# Side-chain substitutions in a minibinder against a CarD family regulator

A binder at this site had to cover greasy leucine and methionine side chains on the target's helices while accommodating the polar and charged groups between them. Beside those helices lay a loop with exposed backbone groups, which would need hydrogen-bond partners once water was displaced. The target was a CarD family transcriptional regulator from Myxococcota, possibly just one domain of it.

Target sequence: MLRVLGKDMTLMVPMSNADSVGLRNLITNEQVEEVYEVLRKRGEKISTATWNRRHREYMDKIRTGSLAKIATVLRDLYLLRGDKDLSYGERNMLETARALLIQELALVKEKTEDEVEKEIEAMFT

Starting minibinder, 92 residues: SSVIEEFVRRLRSKSASEELRRFIRRLLERLERGEISPEEARRAYREYVRRNNLSPRDVRVLVVEFGGSVVFKLVIDGRAEVAVIRRRRRSQ

Predicted structure:
Amino acid sequence: MLRVLGKDMTLMVPMSNADSVGLRNLITNEQVEEVYEVLRKRGEKISTATWNRRHREYMDKIRTGSLAKIATVLRDLYLLRGDKDLSYGERNMLETARALLIQELALVKEKTEDEVEKEIEAMFT
Amino acid sequence: SSVIEEFVRRLRSKSASEELRRFIRRLLERLERGEISPEEARRAYREYVRRNNLSPRDVRVLVVEFGGSVVFKLVIDGRAEVAVIRRRRRSQ
Repeated sequence: MLRVLGKDMTLMVPMSNADSVGLRNLITNEQVEEVYEVLRKRGEKISTATWNRRHREYMDKIRTGSLAKIATVLRDLYLLRGDKDLSYGERNMLETARALLIQELALVKEKTEDEVEKEIEAMFT
Repeated sequence: SSVIEEFVRRLRSKSASEELRRFIRRLLERLERGEISPEEARRAYREYVRRNNLSPRDVRVLVVEFGGSVVFKLVIDGRAEVAVIRRRRRSQ
């Protein structure tokens, strides 16, 4: 039973739960720059996998709550938008990833969500 | 569901009162059952925040619907967590 093992792990619960369960701290200003570096990165190939496979991979990244991983999703979809019209599913995913990033970035940067959105969109003109 | 139970369990911040945790649980359950829309959930949350004199800067919620799922993000006490919940259709 995990709880039998977990009695010693329960005594250390704050750290192990932080690894598998629990709230994380908001990103730091240094991490904001890392997120922006991910958004600016070019030269990576956009996956040619089916939408069903890409959707699963993107949702896995969103589930992590990691802004850096969510930024890769947003970058992929913004770059794809430059090559073709996005499907409804792709556009909805883009909007979701963007909203998740903007909410936290705006809070950490002490800017409005509109200001942060414009900063990000300018990277993909 | 187990996603909602896990999310609520993670709300162990001193700023996340038992009352807030119960409210979030009910909100997520209603979203999952298709009883409220994301817009209705956002409105209910804003009213909760106002009635309880919480600062929007201290507690933030993002609710976004994507396909058959809802992405729910909570920022509280300088911390964040995300849940992805599959919604049931009302007209099944």

The binder laid three strands against the target, with its first helix beside the target loop at G22 and L23. All structures and effects here were computed from predicted complexes, and none was measured. Each mutant was compared with the parent, meaning the best design up to that point. Substitutions always refer to the binder.

## L11F/F66H/G67D

Predicted binding was essentially unchanged, and the starting design remained the parent. Binder F66, on strand 1, had rested against target W51, H55, N92 and M93. Histidine lost W51 but hydrogen-bonded to H55 and N92, perhaps trading nonpolar burial for polar contact. In the loops, F11 kept the leucine's contact with target L23, and D67 only grazed the target.

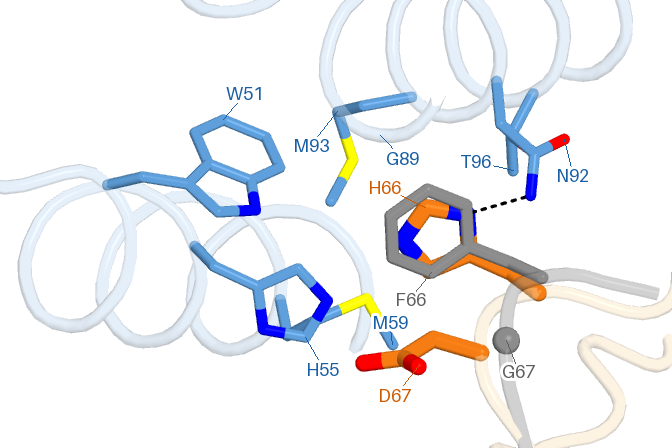
F66H and G67D near target H55, N92 and M93, with old side chains in gray, new ones in orange and target residues in blue. The close-ups each come from a single predicted structure, whose polar contacts are dashed; the text follows the consensus of the predictions, so the two can differ.

## R9K/R10M

This mutant came out behind in the prediction. Both positions were on helix 1, where R9 had no consistent target contact and R10 lay against target G22. Methionine removed a charge at that contact, but the complex could not be modelled reliably, so the cause stayed open.

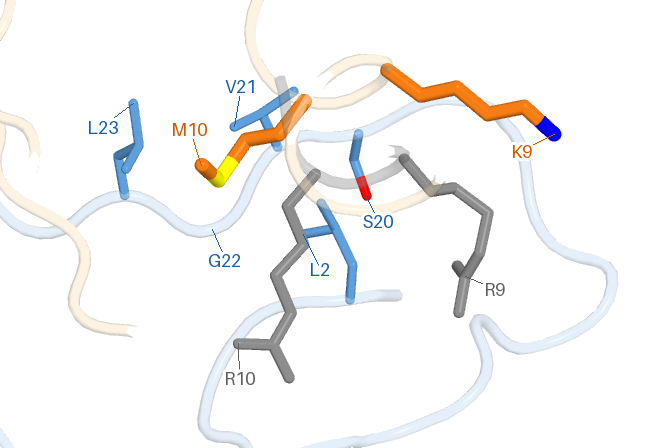
R10M and R9K beside the target stretch from S20 to L23.

## V64G/F66L/R79E

The predicted effect was strongly negative, with no dependable binding geometry. Glycine removed the strand 1 side chain covering target T96, and it generally destabilizes strands. Leucine replaced the ring at 66, while R79E reversed a strand 3 charge beside target L23 and R24. Their contributions could not be separated.

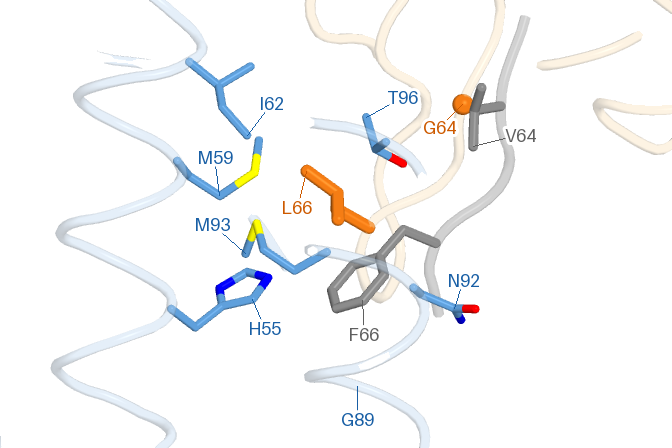
F66L and V64G near target N92, M93 and T96.

## R10W/R57K/L62K

The modelled interaction got much weaker, and the binder's placement became uncertain. L62, on strand 1, had sat against target A99 and L100, where a lysine would plausibly pay to shed its water. R10W also added bulk beside target G22, while R57K altered a loop residue that had only brushed target L107.

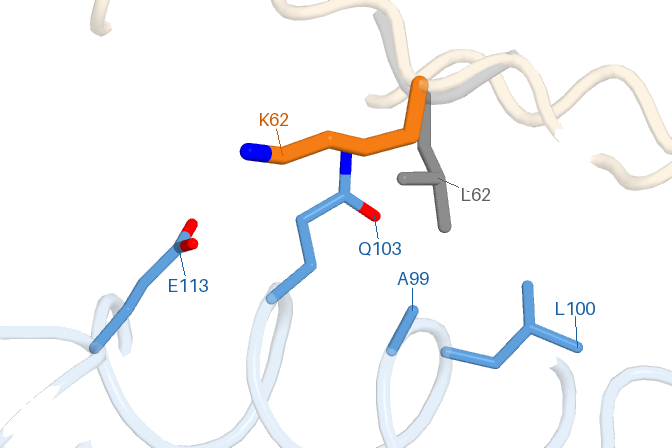
L62K laid onto the parent's pose, near target A99, L100 and Q103.

## L11Q/V64S

Predicted binding was sharply reduced. Both substitutions made a nonpolar contact polar: binder L11 had met target L23, and V64 had met target T96. Lost hydrophobic burial was a reasonable explanation, although no trustworthy complex emerged to confirm it.

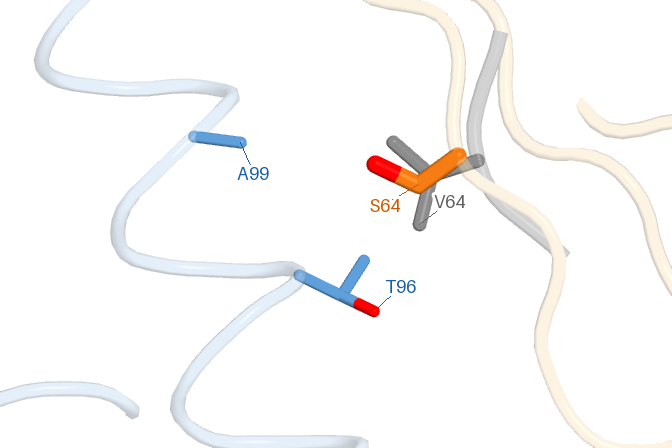
V64S laid onto the parent's pose, near target T96 and A99.

## L62K/K73Q/A80L

This combination fell far behind in the prediction, leaving no clear pose. Besides charging position 62 again, it replaced K73 on strand 2, which had lain along target L100 and Q103, hydrogen-bonded to the L100 backbone and formed a salt bridge with E104. Glutamine could not supply that ion pair, though it removed a like charge near target R24. A80L enlarged a strand 3 residue whose backbone bonded to that of R24.

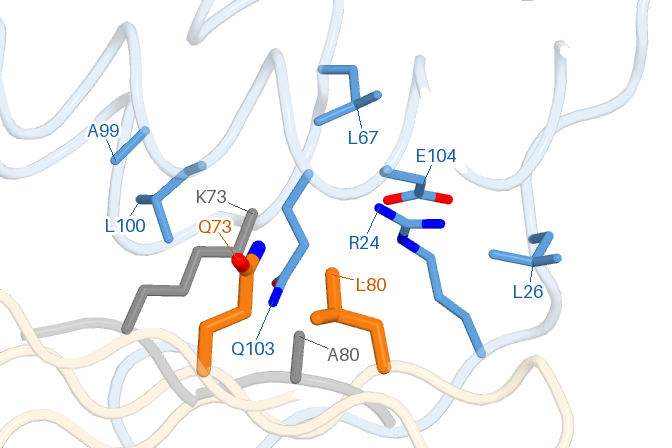
K73Q and A80L among target R24, L26, L100, Q103 and E104.

## R10M/S13R/V71T

The predicted effect was heavily negative, and the docking was unresolved. V71, on strand 2, had contacted target I62, T96 and L100. Threonine has a similar shape but would bring a hydroxyl into that largely nonpolar patch. The other substitutions moved a positive charge from position 10 to a loop position near target L23, so V71T was only one suspect.

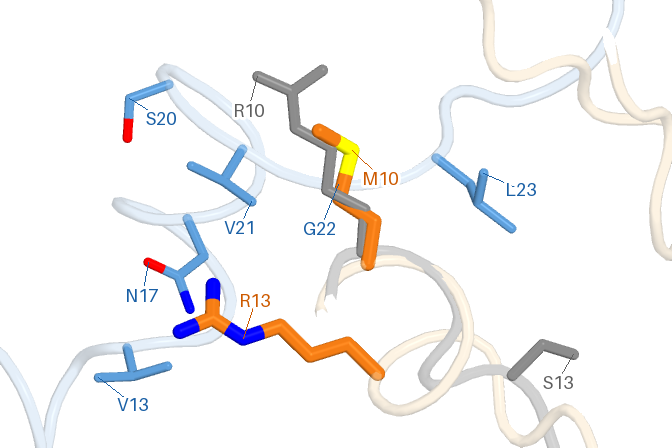
R10M and S13R laid onto the parent's pose, near target V21, G22 and L23.

## R12N/I76T

Predicted binding dropped a long way, with no credible complex. R12, in a loop, had no regular target contact, and I76 on strand 2 only skimmed target L23. Such sparse contacts did not explain the loss.

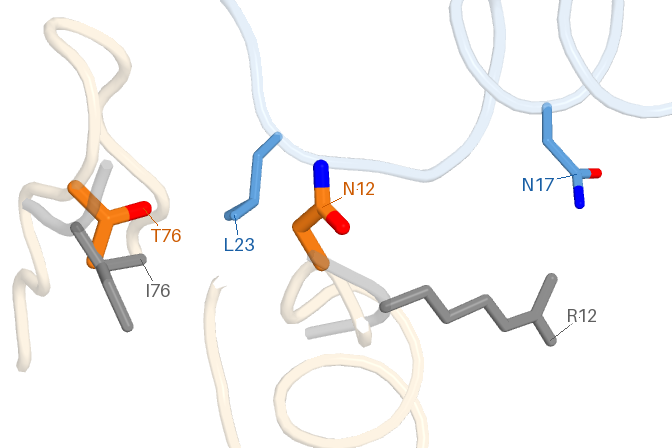
I76T and R12N laid onto the parent's pose, near target N17 and L23.

## V61L/V82T

This mutant came out far ahead in the prediction and became the parent. Position 61 on strand 1 touched target Q103 only lightly with either side chain. On strand 3, V82 had rested on target G65, whereas threonine just grazed G65 and I62. Binder V71 also lost its contact with target T96. The contacts did not account for the gain, and neither substitution was tested alone.

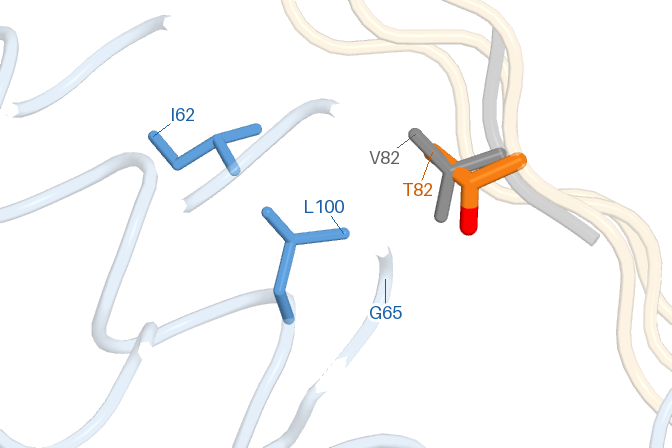
V82T near target I62, G65 and L100.

## F66V/A80R

The modelled interaction became far weaker, and no pose was well supported. The parent's F66 had spanned target W51, H55, G89, N92 and M93, a surface that valine was probably too short to cover. Arginine at 80 would also have put a positive charge next to target R24.

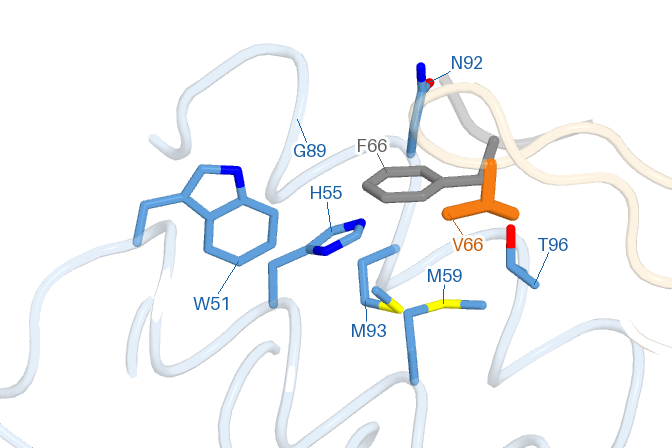
F66V laid onto the parent's pose, near target W51, H55, N92 and M93.

## R10E/R79K/A80F

Predicted binding was greatly reduced, with no settled arrangement of the chains. R10E reversed the charge beside target V21 and G22, and R79K shortened a residue lying along target L23, R24 and N25. A phenyl ring at 80 may have crowded the backbone pairing with R24.

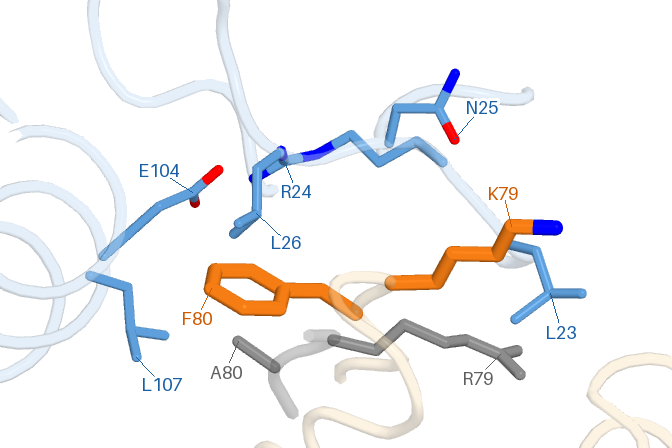
A80F and R79K beside the target loop from L23 to L26.

## R10Y/L62F

The predicted effect was again strongly negative. L62 had fitted against target A99, L100 and Q103, and phenylalanine kept the hydrophobicity but changed the shape. Either that ring or the tyrosine beside target G22 might have fitted poorly; the model was too uncertain to tell.

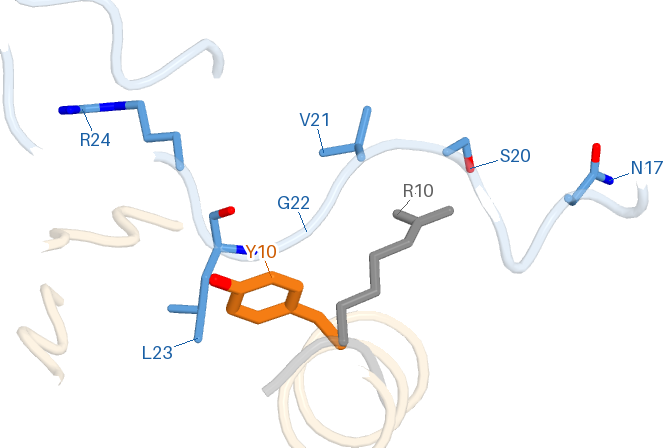
R10Y laid onto the parent's pose, near target V21, G22 and L23.

## R12F/F66Y/G78W

This mutant landed well behind in the prediction and could not be placed reliably. Binder G78, in a loop, had made a backbone hydrogen bond with target L26. Glycine permits backbone angles that tryptophan resists, so that pairing may have suffered. The added hydroxyl at 66 and the ring at 12, near target L23, were other possible causes.

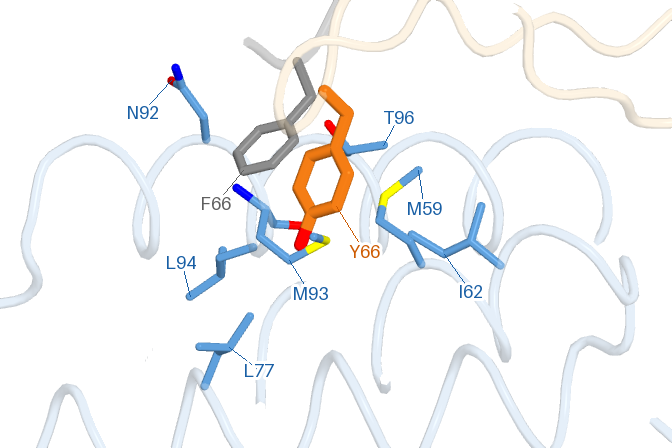
F66Y laid onto the parent's pose, near target M59, N92, M93 and T96.

## R12H/R60M/R79K

Predicted binding was reduced. On strand 1, M60 lay against target Q103 and L107, where arginine had only brushed L107. K79 stayed against target L23 and R24 and hydrogen-bonded to N25, while position 12 remained marginal. The binder also shifted, so these local gains may have come at the expense of the overall fit.

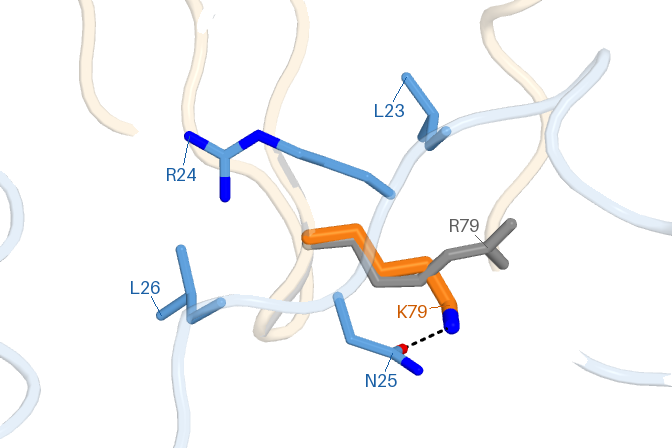
R79K beside target L23, R24, N25 and L26.

## R10K/V64A

The modelled interaction got weaker. Lysine kept target G22 but lost V21, and alanine still met target T96 with less nonpolar surface to offer. Binder E65 gained a backbone hydrogen bond to target N92, which apparently did not make up for the smaller side chains.

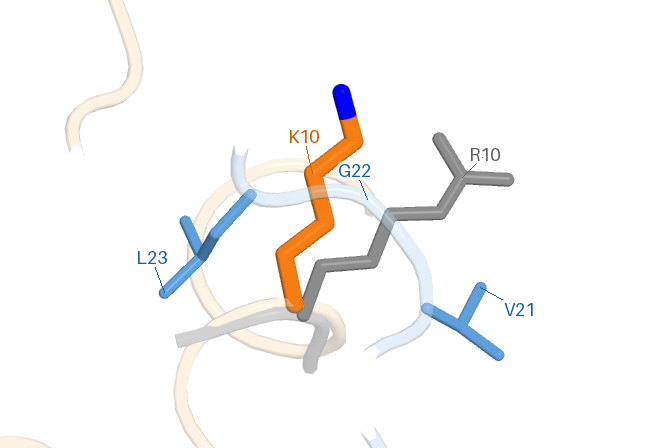
R10K near target V21, G22 and L23, with the parent laid onto the new pose.

## F66L/S69Y/A80V

The predicted effect was positive, and this mutant became the parent. L66 gave up target W51, H55 and G89, kept N92 and M93, and added M59 and T96. On strand 2, Y69 reached target H55 and M59, where serine had made no lasting contact. V80 preserved the backbone bond to target R24 and added side-chain contact with R24 and L26. The E65 bond to N92 appeared here too.

Tyrosine may have covered ground that leucine vacated, while valine suits a strand. No substitution was isolated, but F66L, earlier part of a losing mutant, was evidently acceptable in this company.

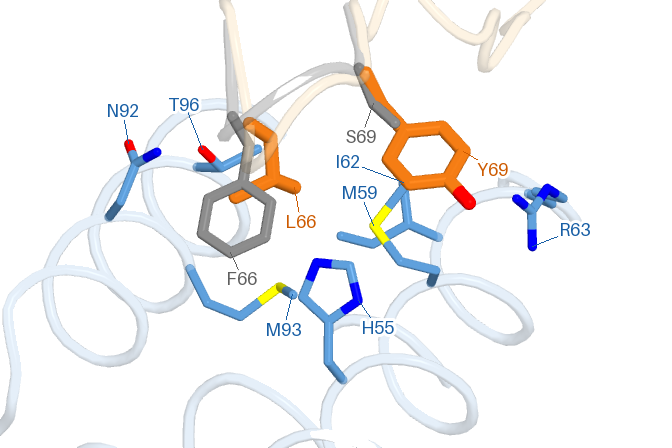
F66L and S69Y near target H55, M59, N92, M93 and T96.

## L20F/V75I/R86P

Predicted binding was improved, and all three substitutions were carried forward. V75, on strand 2, had only just reached target L26, Q103 and L107. Isoleucine, one carbon larger, settled against those residues and E104, probably filling spare space. Position 20 on helix 2 and position 86 on strand 3 had no steady contact before or after, though they could have acted through the fold.

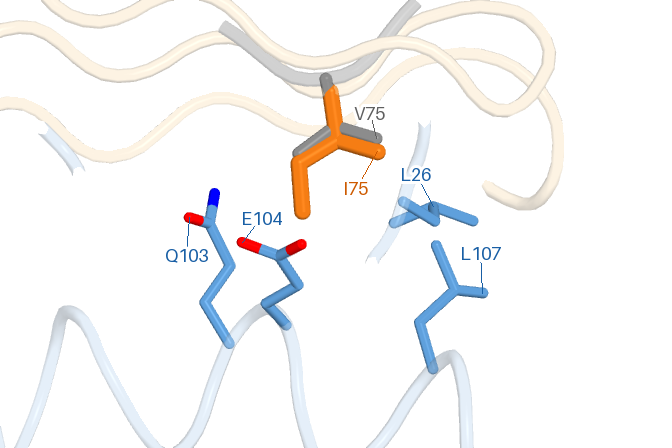
V75I among target L26, Q103, E104 and L107.

## R10M/V71F/I76L

This mutant came out behind in the prediction. The binder shifted, with M10 meeting the target's L11, V21 and L23, and binder V3 reaching target M15, D19 and V21. F71 kept target I62 and gained M59 and R63 but lost L100. The K73 packing against L100, the Y69 contact with M59 and the E65 bond to N92 also disappeared, while position 76 stayed clear of the target. The new peripheral contacts seemingly did not repay these central losses.

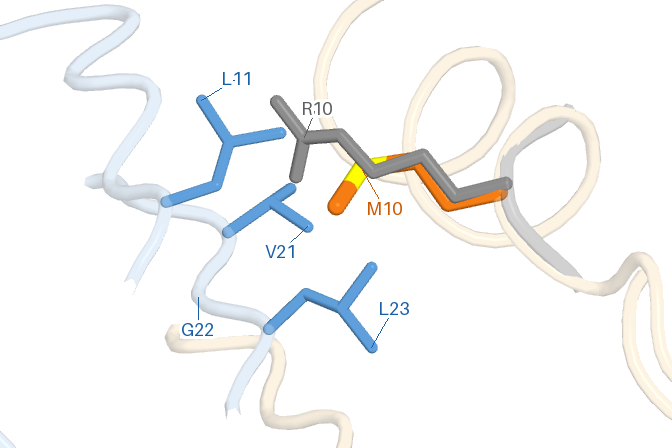
R10M near target L11, V21 and L23, with the parent laid onto the new pose.

## V64L/E81L

Predicted binding was about the same, so the parent was retained. L64 added target A99 to its T96 contact, and L81 on strand 3 met target L23 as glutamate had. Binder E6 and R10 made new contacts at target V21, and R10 exchanged G22 for L23, but R79 lost L23 and N25. Gains and losses may have cancelled.

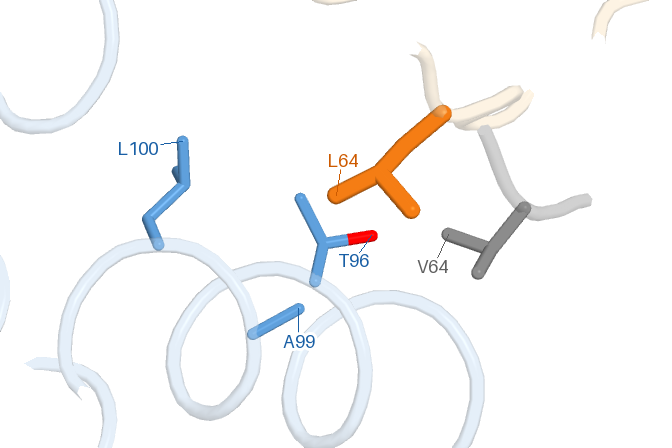
V64L near target T96, A99 and L100.

## What this target wants from a binder

The best design carried L20F/V61L/F66L/S69Y/V75I/A80V/V82T/R86P. It came out far ahead of the start in the prediction, with a confidently modelled interface.

Final sequence: SSVIEEFVRRLRSKSASEEFRRFIRRLLERLERGEISPEEARRAYREYVRRNNLSPRDVRLLVVELGGYVVFKLIIDGRVETAVIPRRRRSQ

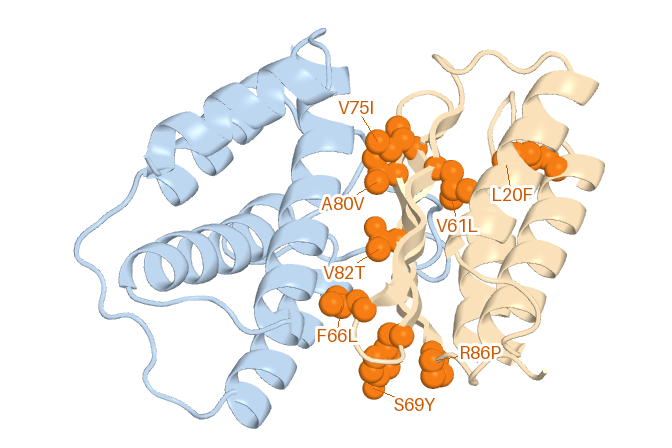
The final complex, with the target in pale blue, the binder in pale orange and side chains that differ from the start as orange spheres.

The predictions favored medium-sized aliphatic side chains against the target helices: binder L62 at A99 and L100, valine or leucine at 64 over T96, V71 at I62 and L100, and I75 between L26 and L107. Around target M59, N92 and M93, they favored L66 together with Y69. Binder K73 supplied both a nonpolar stem against L100 and a charge for E104.

At the target loop, the favored designs paired the backbones of binder G78 and V80 with L26 and R24, and kept R10 and R79 alongside. L61 and T82 were worth keeping as a pair, although their large predicted benefit was unexplained.

Mutants came out behind when they carried lysine or phenylalanine at 62, a smaller residue at 64, threonine or phenylalanine at 71, glutamine at 73, tryptophan at 78, anything larger than valine at 80, or any replacement for R10 or R79. Every mutant combined substitutions, so these remain cautions more than rules. Overall, the predictions favored modest additions of nonpolar surface that left the backbone pairing and the pose intact.